Sequence changes in a minibinder modelled against PduM

The target is the microcompartment protein PduM from Loigolactobacillus, or possibly one domain of it. The site comprises its N-terminal helix and a neighbouring tyrosine-rich surface, and the binder is a 68-residue helical minibinder. All structures and outcomes here come from prediction, and none is measured.

Target sequence: MNEELIQQVLARLQKRQQQKIDFFYQSDQPAPSATIYYDYASVTVQNVSIPLIRDLYRMDVSDPWVQWLMTGIGYRVHLTLAVSFKQLDFIPLPMLTAWALKFKTYQQQPIAAFEQTQITRRDLVKLPPKSVVLKTHAQKITMLGQEELVKRQLVLQERSNRTCIWEK

Starting binder sequence: NLSLIELKLILSIAEYIAEENKSFNIEDVIEFVEIGFEIWKAIVGDTEEIDKLKEKYIKKVIEELKKQ

A model of the two together, with the target as the first chain:
């Protein structure tokens, strides 16, 4: 009896690992149910706005979408945010480098950024092809890193030195 | 080490399945927690660390129930 429940949960968890779902963010629509995280281990949110990124970075759980996203992070869901805006500086550097989230451009290109001043081949070899690499003017890419950029067709884009351009 | 966050997901899924399929009859919260730990052990292995975490978590649940 309890063994049957145990086996059904295990079977659901196994199936869940292969399941992916997309959502479209709209500030005037309710956030999805947190129960979707029971059936989908991979979740992508499209149309992510600058205000949503700001409120998420500040962990403002009074916003139902922020609360729902924080729940997904807490469950260790493979969560990807596809932003709606072109100026990628609006994504705080710590969210790109340290948060358990992945980011994509509107064109669905993976986004990567680094905190260290030297960006090496080892840093770049793990990136999906055609990813957008955000670097500040102060960061440098090594000679082997440059070779890896070309090999993987990575798109280099400069960003502001500021951690968050919407903070002073 | 092991995280209570993973246990919460397991317990939430178990509760969700039990509600969907009314053939499951879980009477109290302690029994539910024990089921969650059995599932977790099946996923990650049966270790002394998990048993110690279970004892700690069940003790905390009992403390909360005493406040009623």
């Amino acid at each position: 009896m309890n063994e049957e429940l145990i086996q059904q949960v295990l079977a659901r968890l196994q199936k869940r690992q292969q399941q992916k779902i997309d959502f479209f963010y709209q500030s005037d629509q309710p956030a999805p149910s947190a129960t979707i995280y029971y059936d989908y281990a991979s979740v992508t949110v499209q149309n992510v706005s600058i205000p949503l990124i700001r409120d998420l970075y500040r962990m403002d759980v009074s916003d139902p979408w922020v609360q729902w996203l924080m729940t997904g992070i807490g469950y260790r869901v493979h969560l990807t945010l596809a932003v709606s805006f072109k100026q990628l500086d609006f994504i705080p550097l710590p969210m790109l480098t340290a948060w358990a989230l992945k980011f994509k451009t509107y064109q669905q290109q993976p986004i990567a950024a680094f905190e260290q001043t030297q960006i090496t081949r080892r840093d770049l070899v793990k990136l999906p092809p055609k990813s957008v690499v955000l670097k500040t003017h102060a960061q440098k890419i090594t000679m082997l890193g440059q070779e890896e950029l070309v090999k993987r067709q990575l798109v280099l884009q400069e960003r502001s030195n500021r951690t968050c351009i919407w903070e002073k | 080490n092991l995280s209570l966050i993973e246990l919460k997901l397991i317990l939430s899924i178990a509760e969700y399945i039990a509600e969907e399929n009314k053939s499951f009859n879980i009477e109290d919260v302690i029994e539910f927690v024990e089921i969650g730990f059995e599932i977790w052990k099946a996923i990650v292995g049966d270790t002394e660390e998990i048993d110690k975490l279970k004892e700690k978590y069940i003790k905390k649940v009992i403390e909360e129930l005493k406040k009623q």

Initially, the binder's first helix lies against target Val9, Arg12, Leu13, Tyr38 and Tyr75, while its second helix contacts target Asn2, Ile6 and Leu10, among others. Every change is made in the binder, and each mutant is built on and compared with the template, meaning the best design so far.

1. Ile10Phe and Ile43Ala alter a residue that grazes target Val9 and Leu13 and one that rests on target Leu10. Upon these changes, the complex is predicted to form far less readily. No reliable binding pose emerges. The phenyl ring may crowd the helices, or alanine may leave a hydrophobic gap.

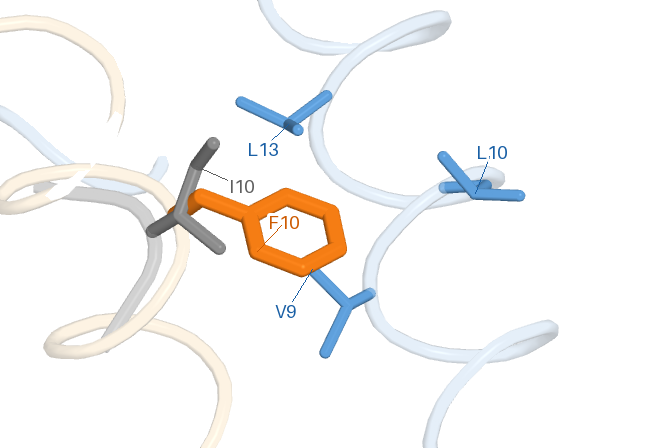
Ile10Phe near target Val9, Leu10 and Leu13, with the old side chain gray, the new one orange and target residues blue. Here and below, any dashes link polar atoms that lie close in one sampled model; only those that persist from model to model count as bonds in the text.

2. Glu6Thr, Ile10Ala, Ser12Asp and Ile13Val are combined. Glu6 has no lasting contact, Ile10 brushes the target, Ser12 meets target Tyr38, and Ile13 packs against target Val9, Leu13 and Tyr38. Predicted binding improves, and this mutant becomes the template. Asp12 keeps the Tyr38 contact and adds a hydrogen bond to target Tyr75, while Val13 retains target Val9 and Tyr38. Thr6 and Ala10 contribute little direct contact. A carboxylate is a good acceptor for a tyrosine hydroxyl, which may explain the gain, although no change is isolated.

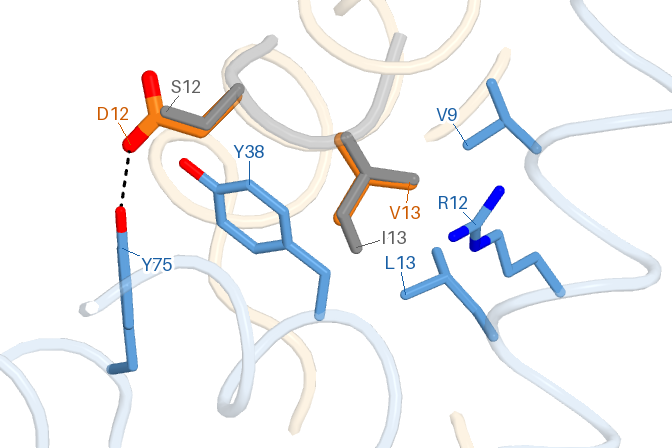
Ile13Val and Ser12Asp with target Val9, Arg12, Leu13, Tyr38 and Tyr75.

3. The next mutant carries Leu4Gln, Leu9Glu, Val13Asp and Glu31Lys. Leu9 lies against target Tyr38 and Tyr75, and Val13 against target Val9 and Tyr38; Glu31 skims target Met1, and Leu4 has no stable contact. The set amounts to a large downgrade in predicted binding, with no dependable pose. Burying carboxylates at positions 9 and 13 probably costs too much in lost hydration.

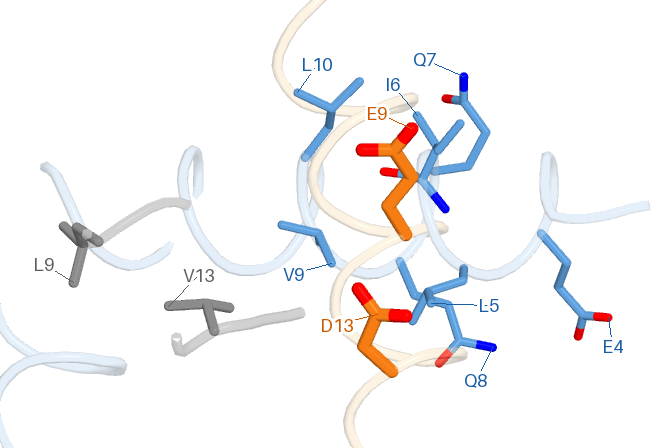
Leu9Glu and Val13Asp, laid onto the template's pose, with target residues Glu4 through Leu10.

4. Tyr16Asp and Ile35Phe replace a tyrosine that contacts target Arg12, Thr35 and Tyr38 and an isoleucine that contacts target Leu5 and Ile6. The pair renders the modelled binder less sticky toward the target. Asp16 still touches Tyr38 and forms a salt bridge with Arg12, but binder Glu20 loses its own bridge to that arginine. Phe35 finds no stable contact. Trading one salt bridge for another probably cannot repay the lost packing.

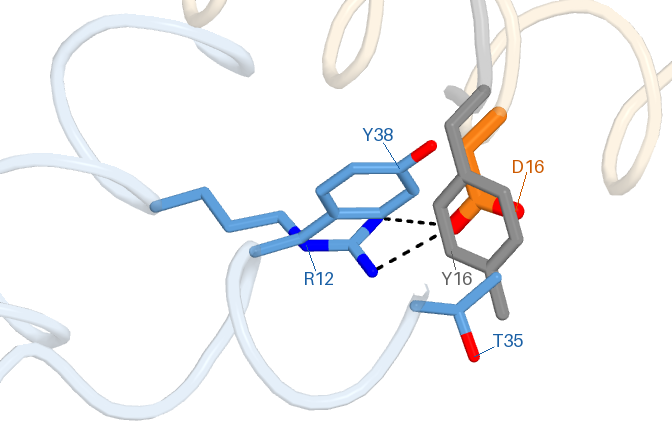
Tyr16Asp with target Arg12, Thr35 and Tyr38.

5. Phe24Tyr adds a hydroxyl to the loop residue that rests on target Glu4, Leu5 and Gln8. Against the template, the computed outcome is negative for binding. Tyr24 keeps these contacts and hydrogen-bonds to Gln8, but binder Ile17 loses Gln8 and binder Ile43 loses target Leu10. Accommodating the hydroxyl may shift the binder enough to outweigh the new bond.

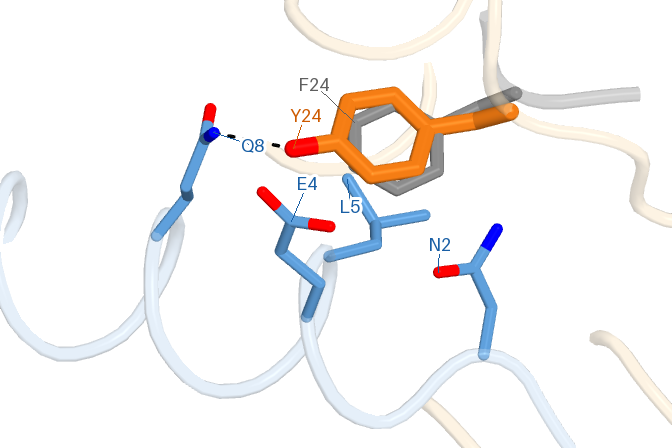
Phe24Tyr with target Asn2, Glu4, Leu5 and Gln8.

6. Leu2Ile, Phe24Ser, Glu38Lys and Ala42Gly are made together. Phe24 covers target Glu4, Leu5 and Gln8, Ala42 meets target Leu10, Glu38 grazes target Ile6, and Leu2 has no persistent contact. Carrying these changes, the binder is expected to attach far less firmly, and it is not placed with confidence. Losing the ring is a plausible cause, and glycine may also loosen the second helix.

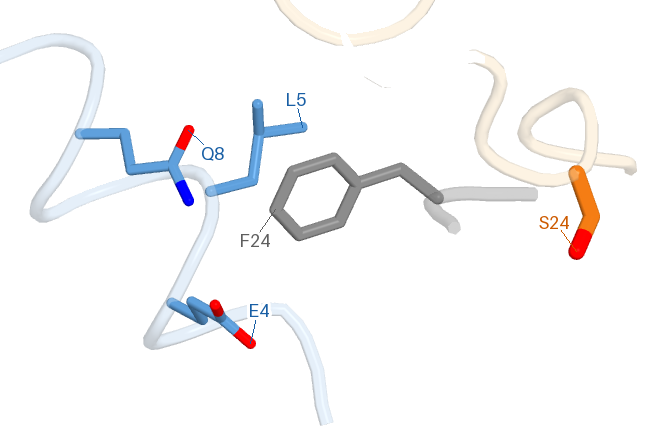
Phe24Ser, laid onto the template's pose, with target Glu4, Leu5 and Gln8.

7. This mutant combines Ile5Arg, Lys8Asp, Glu31Asn and Ile35Val. In the template, Ile5 has no stable contact, Lys8 leans on target Tyr75, Glu31 brushes target Met1, and Ile35 meets target Leu5 and Ile6. Upon these changes, the modelled complex forms much less readily. Its pose is uncertain, so contacts cannot explain the loss, though aspartate, asparagine and valine are all relatively poor helix formers.

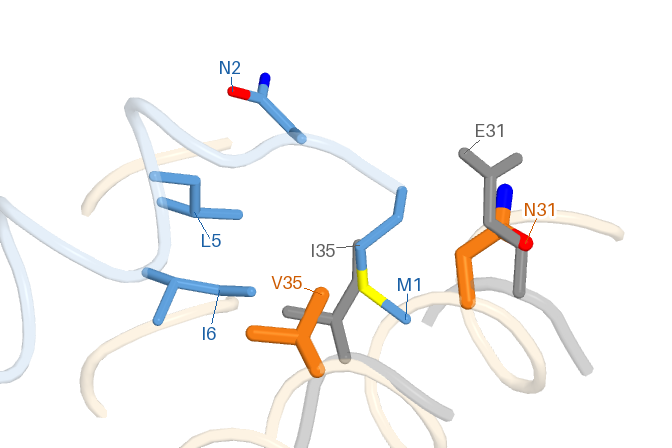
Ile35Val and Glu31Asn with target Met1, Asn2, Leu5 and Ile6.

8. Leu9Glu and Tyr16Arg alter residues that both lie against target Tyr38, with Leu9 also reaching target Tyr75 and Tyr16 reaching target Arg12 and Thr35. The predicted verdict on binding is much worse, and no credible pose remains. As in mutant 3, a charge at position 9 may disrupt hydrophobic packing, and Arg16 in the binder could also repel target Arg12.

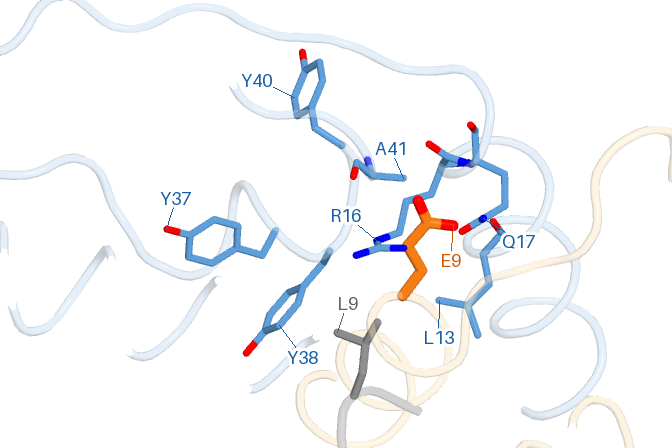
Leu9Glu, laid onto the template's pose, near target Leu13, Arg16, Tyr37 and Tyr38.

9. Asp12Glu lengthens the residue that touches target Tyr38 and hydrogen-bonds to target Tyr75, while Phe24Ile replaces the ring on target Glu4, Leu5 and Gln8. The pair is a large downgrade to computed binding. Glu12 touches both tyrosines but bonds to Tyr38 instead. Ile24 contacts target Met1 and Leu5, giving up Glu4 and Gln8. Side-chain length and shape appear to matter even when charge and hydrophobicity are conserved, though either change could be responsible.

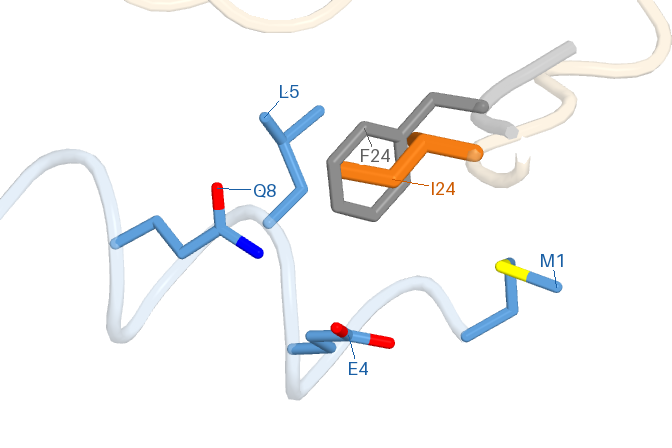
Phe24Ile with target Met1, Glu4, Leu5 and Gln8.

10. Ile5Ala shortens a residue without lasting target contact, and Ile35Phe enlarges the one against target Leu5 and Ile6. These changes render the binder stickier in the prediction, and the mutant becomes the template. Ala5 meets target Arg76, and Phe35 lies against target Met1 and Ile6. Elsewhere, binder Asp28 gains a hydrogen bond to target Asn2 and binder Val13 reaches target Arg12, while binder Lys8 and Ile39 lose packing. The binder may settle into a better fit. Ile35Phe also occurs in mutant 4, so either Tyr16Asp causes that loss or the ring needs Ala5.

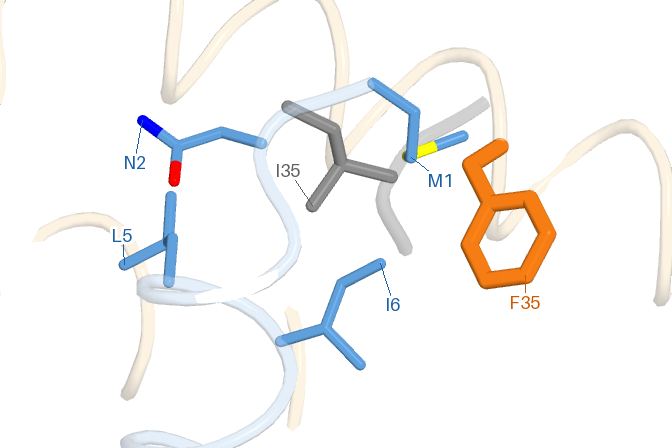
Ile35Phe with target Met1, Asn2, Leu5 and Ile6.

11. Asn21Tyr changes a loop residue that skims target Gln8, and Phe35Leu replaces the ring on target Met1 and Ile6. Relative to the template, the computed outcome is strongly negative. Tyr21 packs against Gln8, but Leu35 keeps only Ile6, and the bond from binder Asp28 to target Asn2 disappears. Despite some packing gained along the first helix, a weaker hold on the target's N-terminus may dominate.

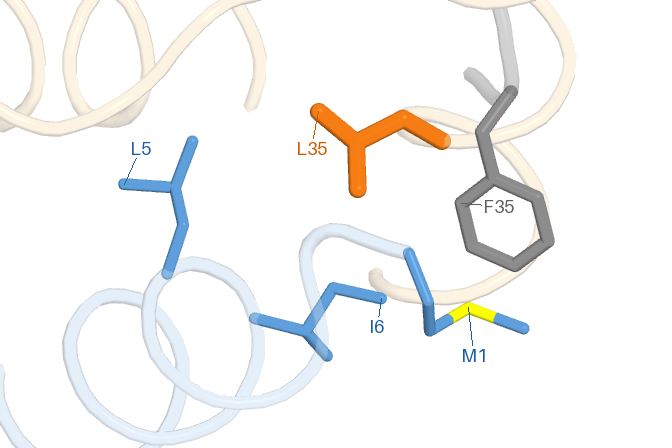
Phe35Leu with target Met1, Leu5 and Ile6.

12. Phe24Tyr, Asp28Gln, Val29Ile and Glu31Lys all face the target's N-terminal end. Phe24 contacts target Asn2, Glu4, Leu5 and Gln8, and Asp28 hydrogen-bonds to Asn2; Val29 and Glu31 touch the target only lightly. Carrying this set, the binder is predicted to attach much less firmly, without a well-defined pose. Phe24Tyr is already unfavorable alone, and losing the carboxylates may compound it.

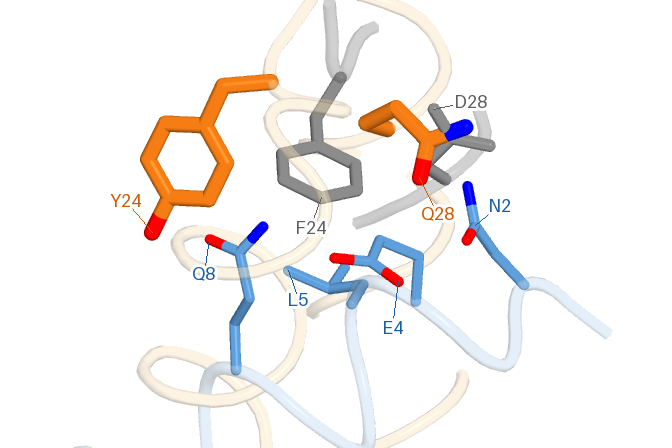
Phe24Tyr and Asp28Gln, laid onto the template's pose, with target Asn2, Glu4, Leu5 and Gln8.

13. Val13Phe enlarges the residue between target Val9, Arg12 and Tyr38, and Phe24Ser removes the ring from target Asn2, Glu4, Leu5 and Gln8. Upon these changes, the complex is expected to form far less readily. No trustworthy pose is found. Position 13 may lack room for a ring, but Phe24Ser, shared with mutant 6, could suffice.

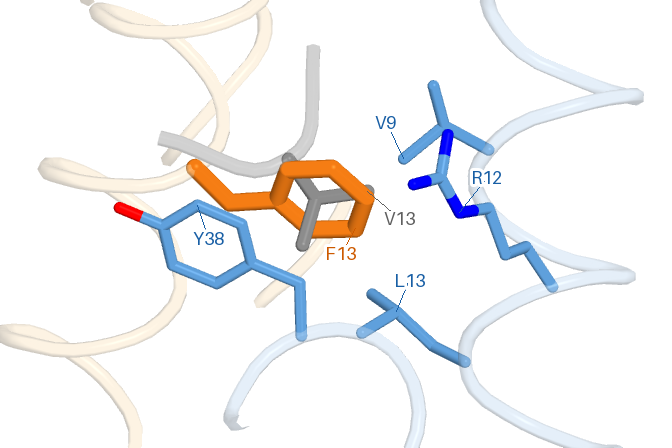
Val13Phe with target Val9, Arg12, Leu13 and Tyr38.

14. Lys8Phe, Tyr16Thr, Ile17Glu and Phe24Leu are introduced together. Lys8 grazes target Tyr75, whereas Tyr16, Ile17 and Phe24 jointly cover target Leu5, Gln8, Val9, Arg12, Tyr38 and their neighbours. Predicted binding worsens sharply, and the pose becomes uncertain. Removing these aromatic rings while placing a charge against Leu5 and Val9 probably dismantles the central packing.

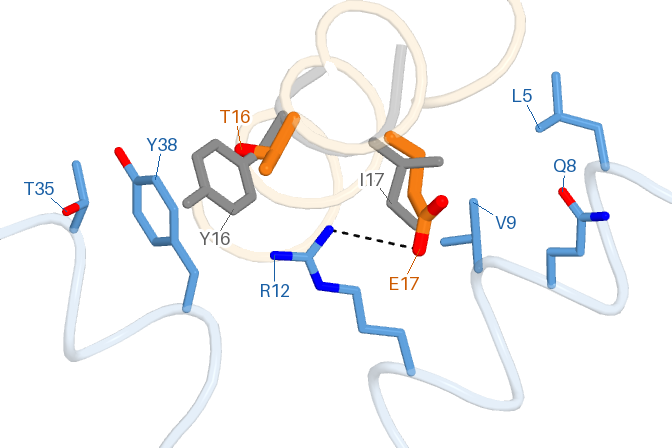
Ile17Glu and Tyr16Thr with target Leu5, Gln8, Val9, Arg12, Thr35 and Tyr38.

15. Asp28Gln alone replaces the aspartate that hydrogen-bonds to target Asn2. The change is a downgrade to modelled binding. Gln28 still touches Asn2 but forms no hydrogen bond, and binder Phe24 loses its Asn2 contact. The short, charged aspartate appears better suited to this asparagine than a longer, neutral amide.

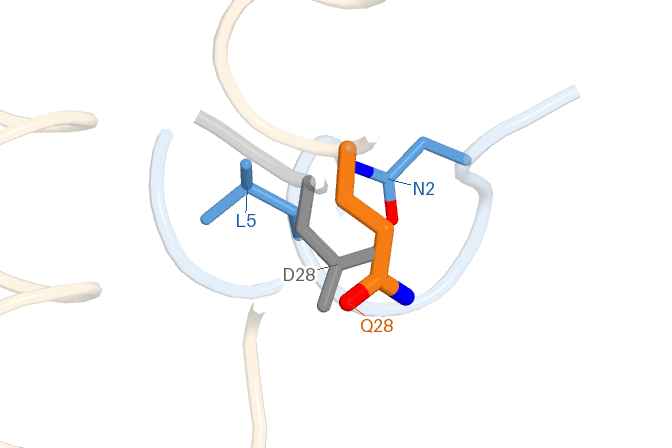
Asp28Gln with target Asn2 and Leu5.

16. Lys8Leu alone replaces a lysine that only brushes target Tyr75. The change renders the binder stickier in the model, and this mutant becomes the template. Leu8 makes no lasting target contact, so contacts do not explain the gain. An indirect effect, such as a more stable first helix, is possible.

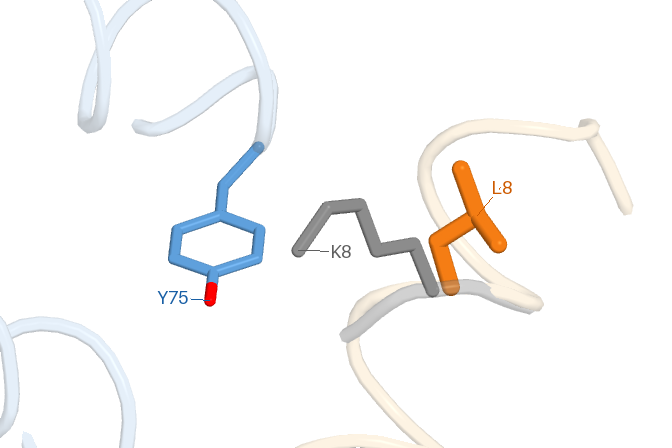
Lys8Leu with target Tyr75.

17. Asp12Ala and Glu20Arg replace the hydrogen-bond partner of target Tyr75 and the salt-bridge partner of target Arg12. Compared with the template, the computed outcome is strongly negative for binding. Ala12 retains only target Tyr38, Arg20 has no stable contact, and binder Ile17 loses Arg12. Both lost polar interactions may matter, and the new arginine probably repels the target's.

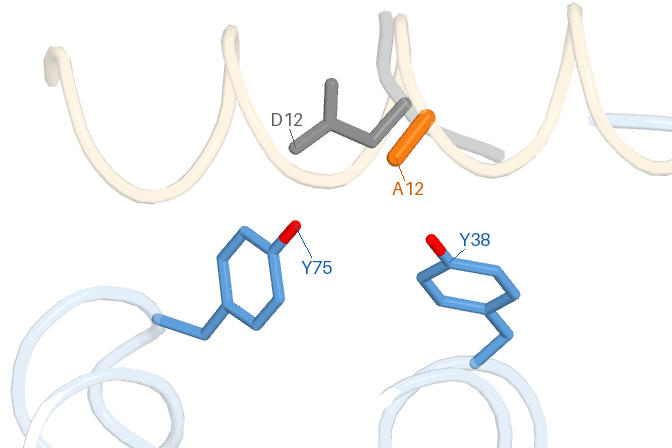
Asp12Ala with target Tyr38 and Tyr75.

18. Leu9Phe, Ile17Asn, Phe24Tyr and Glu31Ser are combined. Leu9 sits among target Leu13, Arg16, Tyr38 and Tyr75, Ile17 and Phe24 share target Leu5 and Gln8, and Glu31 hydrogen-bonds to the backbone of target Met1. Carrying these changes, the binder is predicted to attach far less firmly, with no reliable pose. Crowding at position 9 and polarity at position 17 may add to the cost of Phe24Tyr.

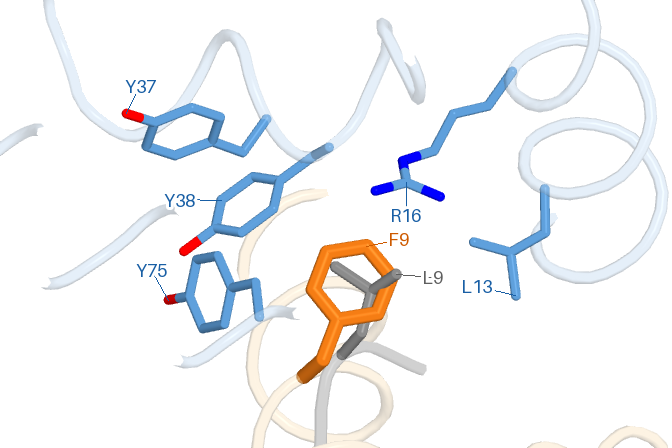
Leu9Phe with target Leu13, Arg16, Tyr37, Tyr38 and Tyr75.

The best design is mutant 16, which carries Ile5Ala, Glu6Thr, Lys8Leu, Ile10Ala, Ser12Asp, Ile13Val and Ile35Phe. Its predicted binding is far better than that of the starting design, and its interface is modelled with confidence.

Final binder sequence: NLSLATLLLALDVAEYIAEENKSFNIEDVIEFVEFGFEIWKAIVGDTEEIDKLKEKYIKKVIEELKKQ

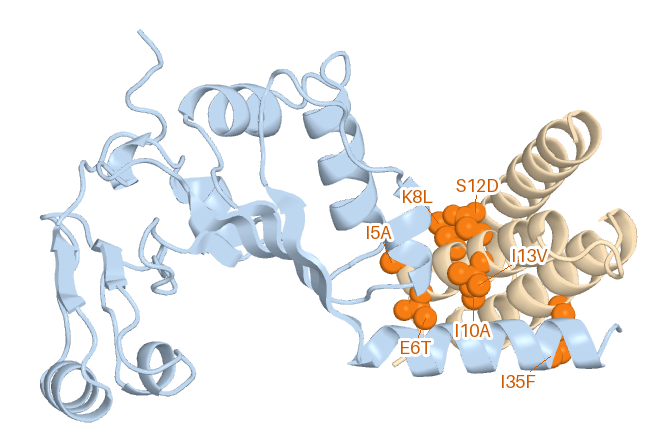
The final complex, with the target pale blue, the binder pale orange and side chains that differ from the start as orange spheres.

For this target, the predictions favor a hydrophobic centre of compact aliphatic side chains, with binder Leu9, Val13 and Ile17 spanning target Leu5, Val9, Leu13 and Tyr38. Aromatic rings flank it: binder Tyr16 against target Arg12 and Tyr38, Phe24 against target Leu5 and Gln8, Phe32 against target Ile6 and Val9, and Phe35 against target Met1. Acidic residues supply the polar contacts, pairing binder Asp12 with target Tyr75, Glu20 with target Arg12, Asp28 with target Asn2, and Glu31 with the target's Met1 backbone. At the edge, the best design has a small Ala5 beside target Arg76.

The predictions disfavor charged or polar groups in the hydrophobic centre, positive charge facing target Arg12, and every tested replacement of binder Tyr16 or Phe24. Most of this evidence comes from combined changes. The clearest preferences, each isolated by a single change, are phenylalanine over tyrosine at position 24, aspartate over glutamine at position 28, and leucine over lysine at position 8.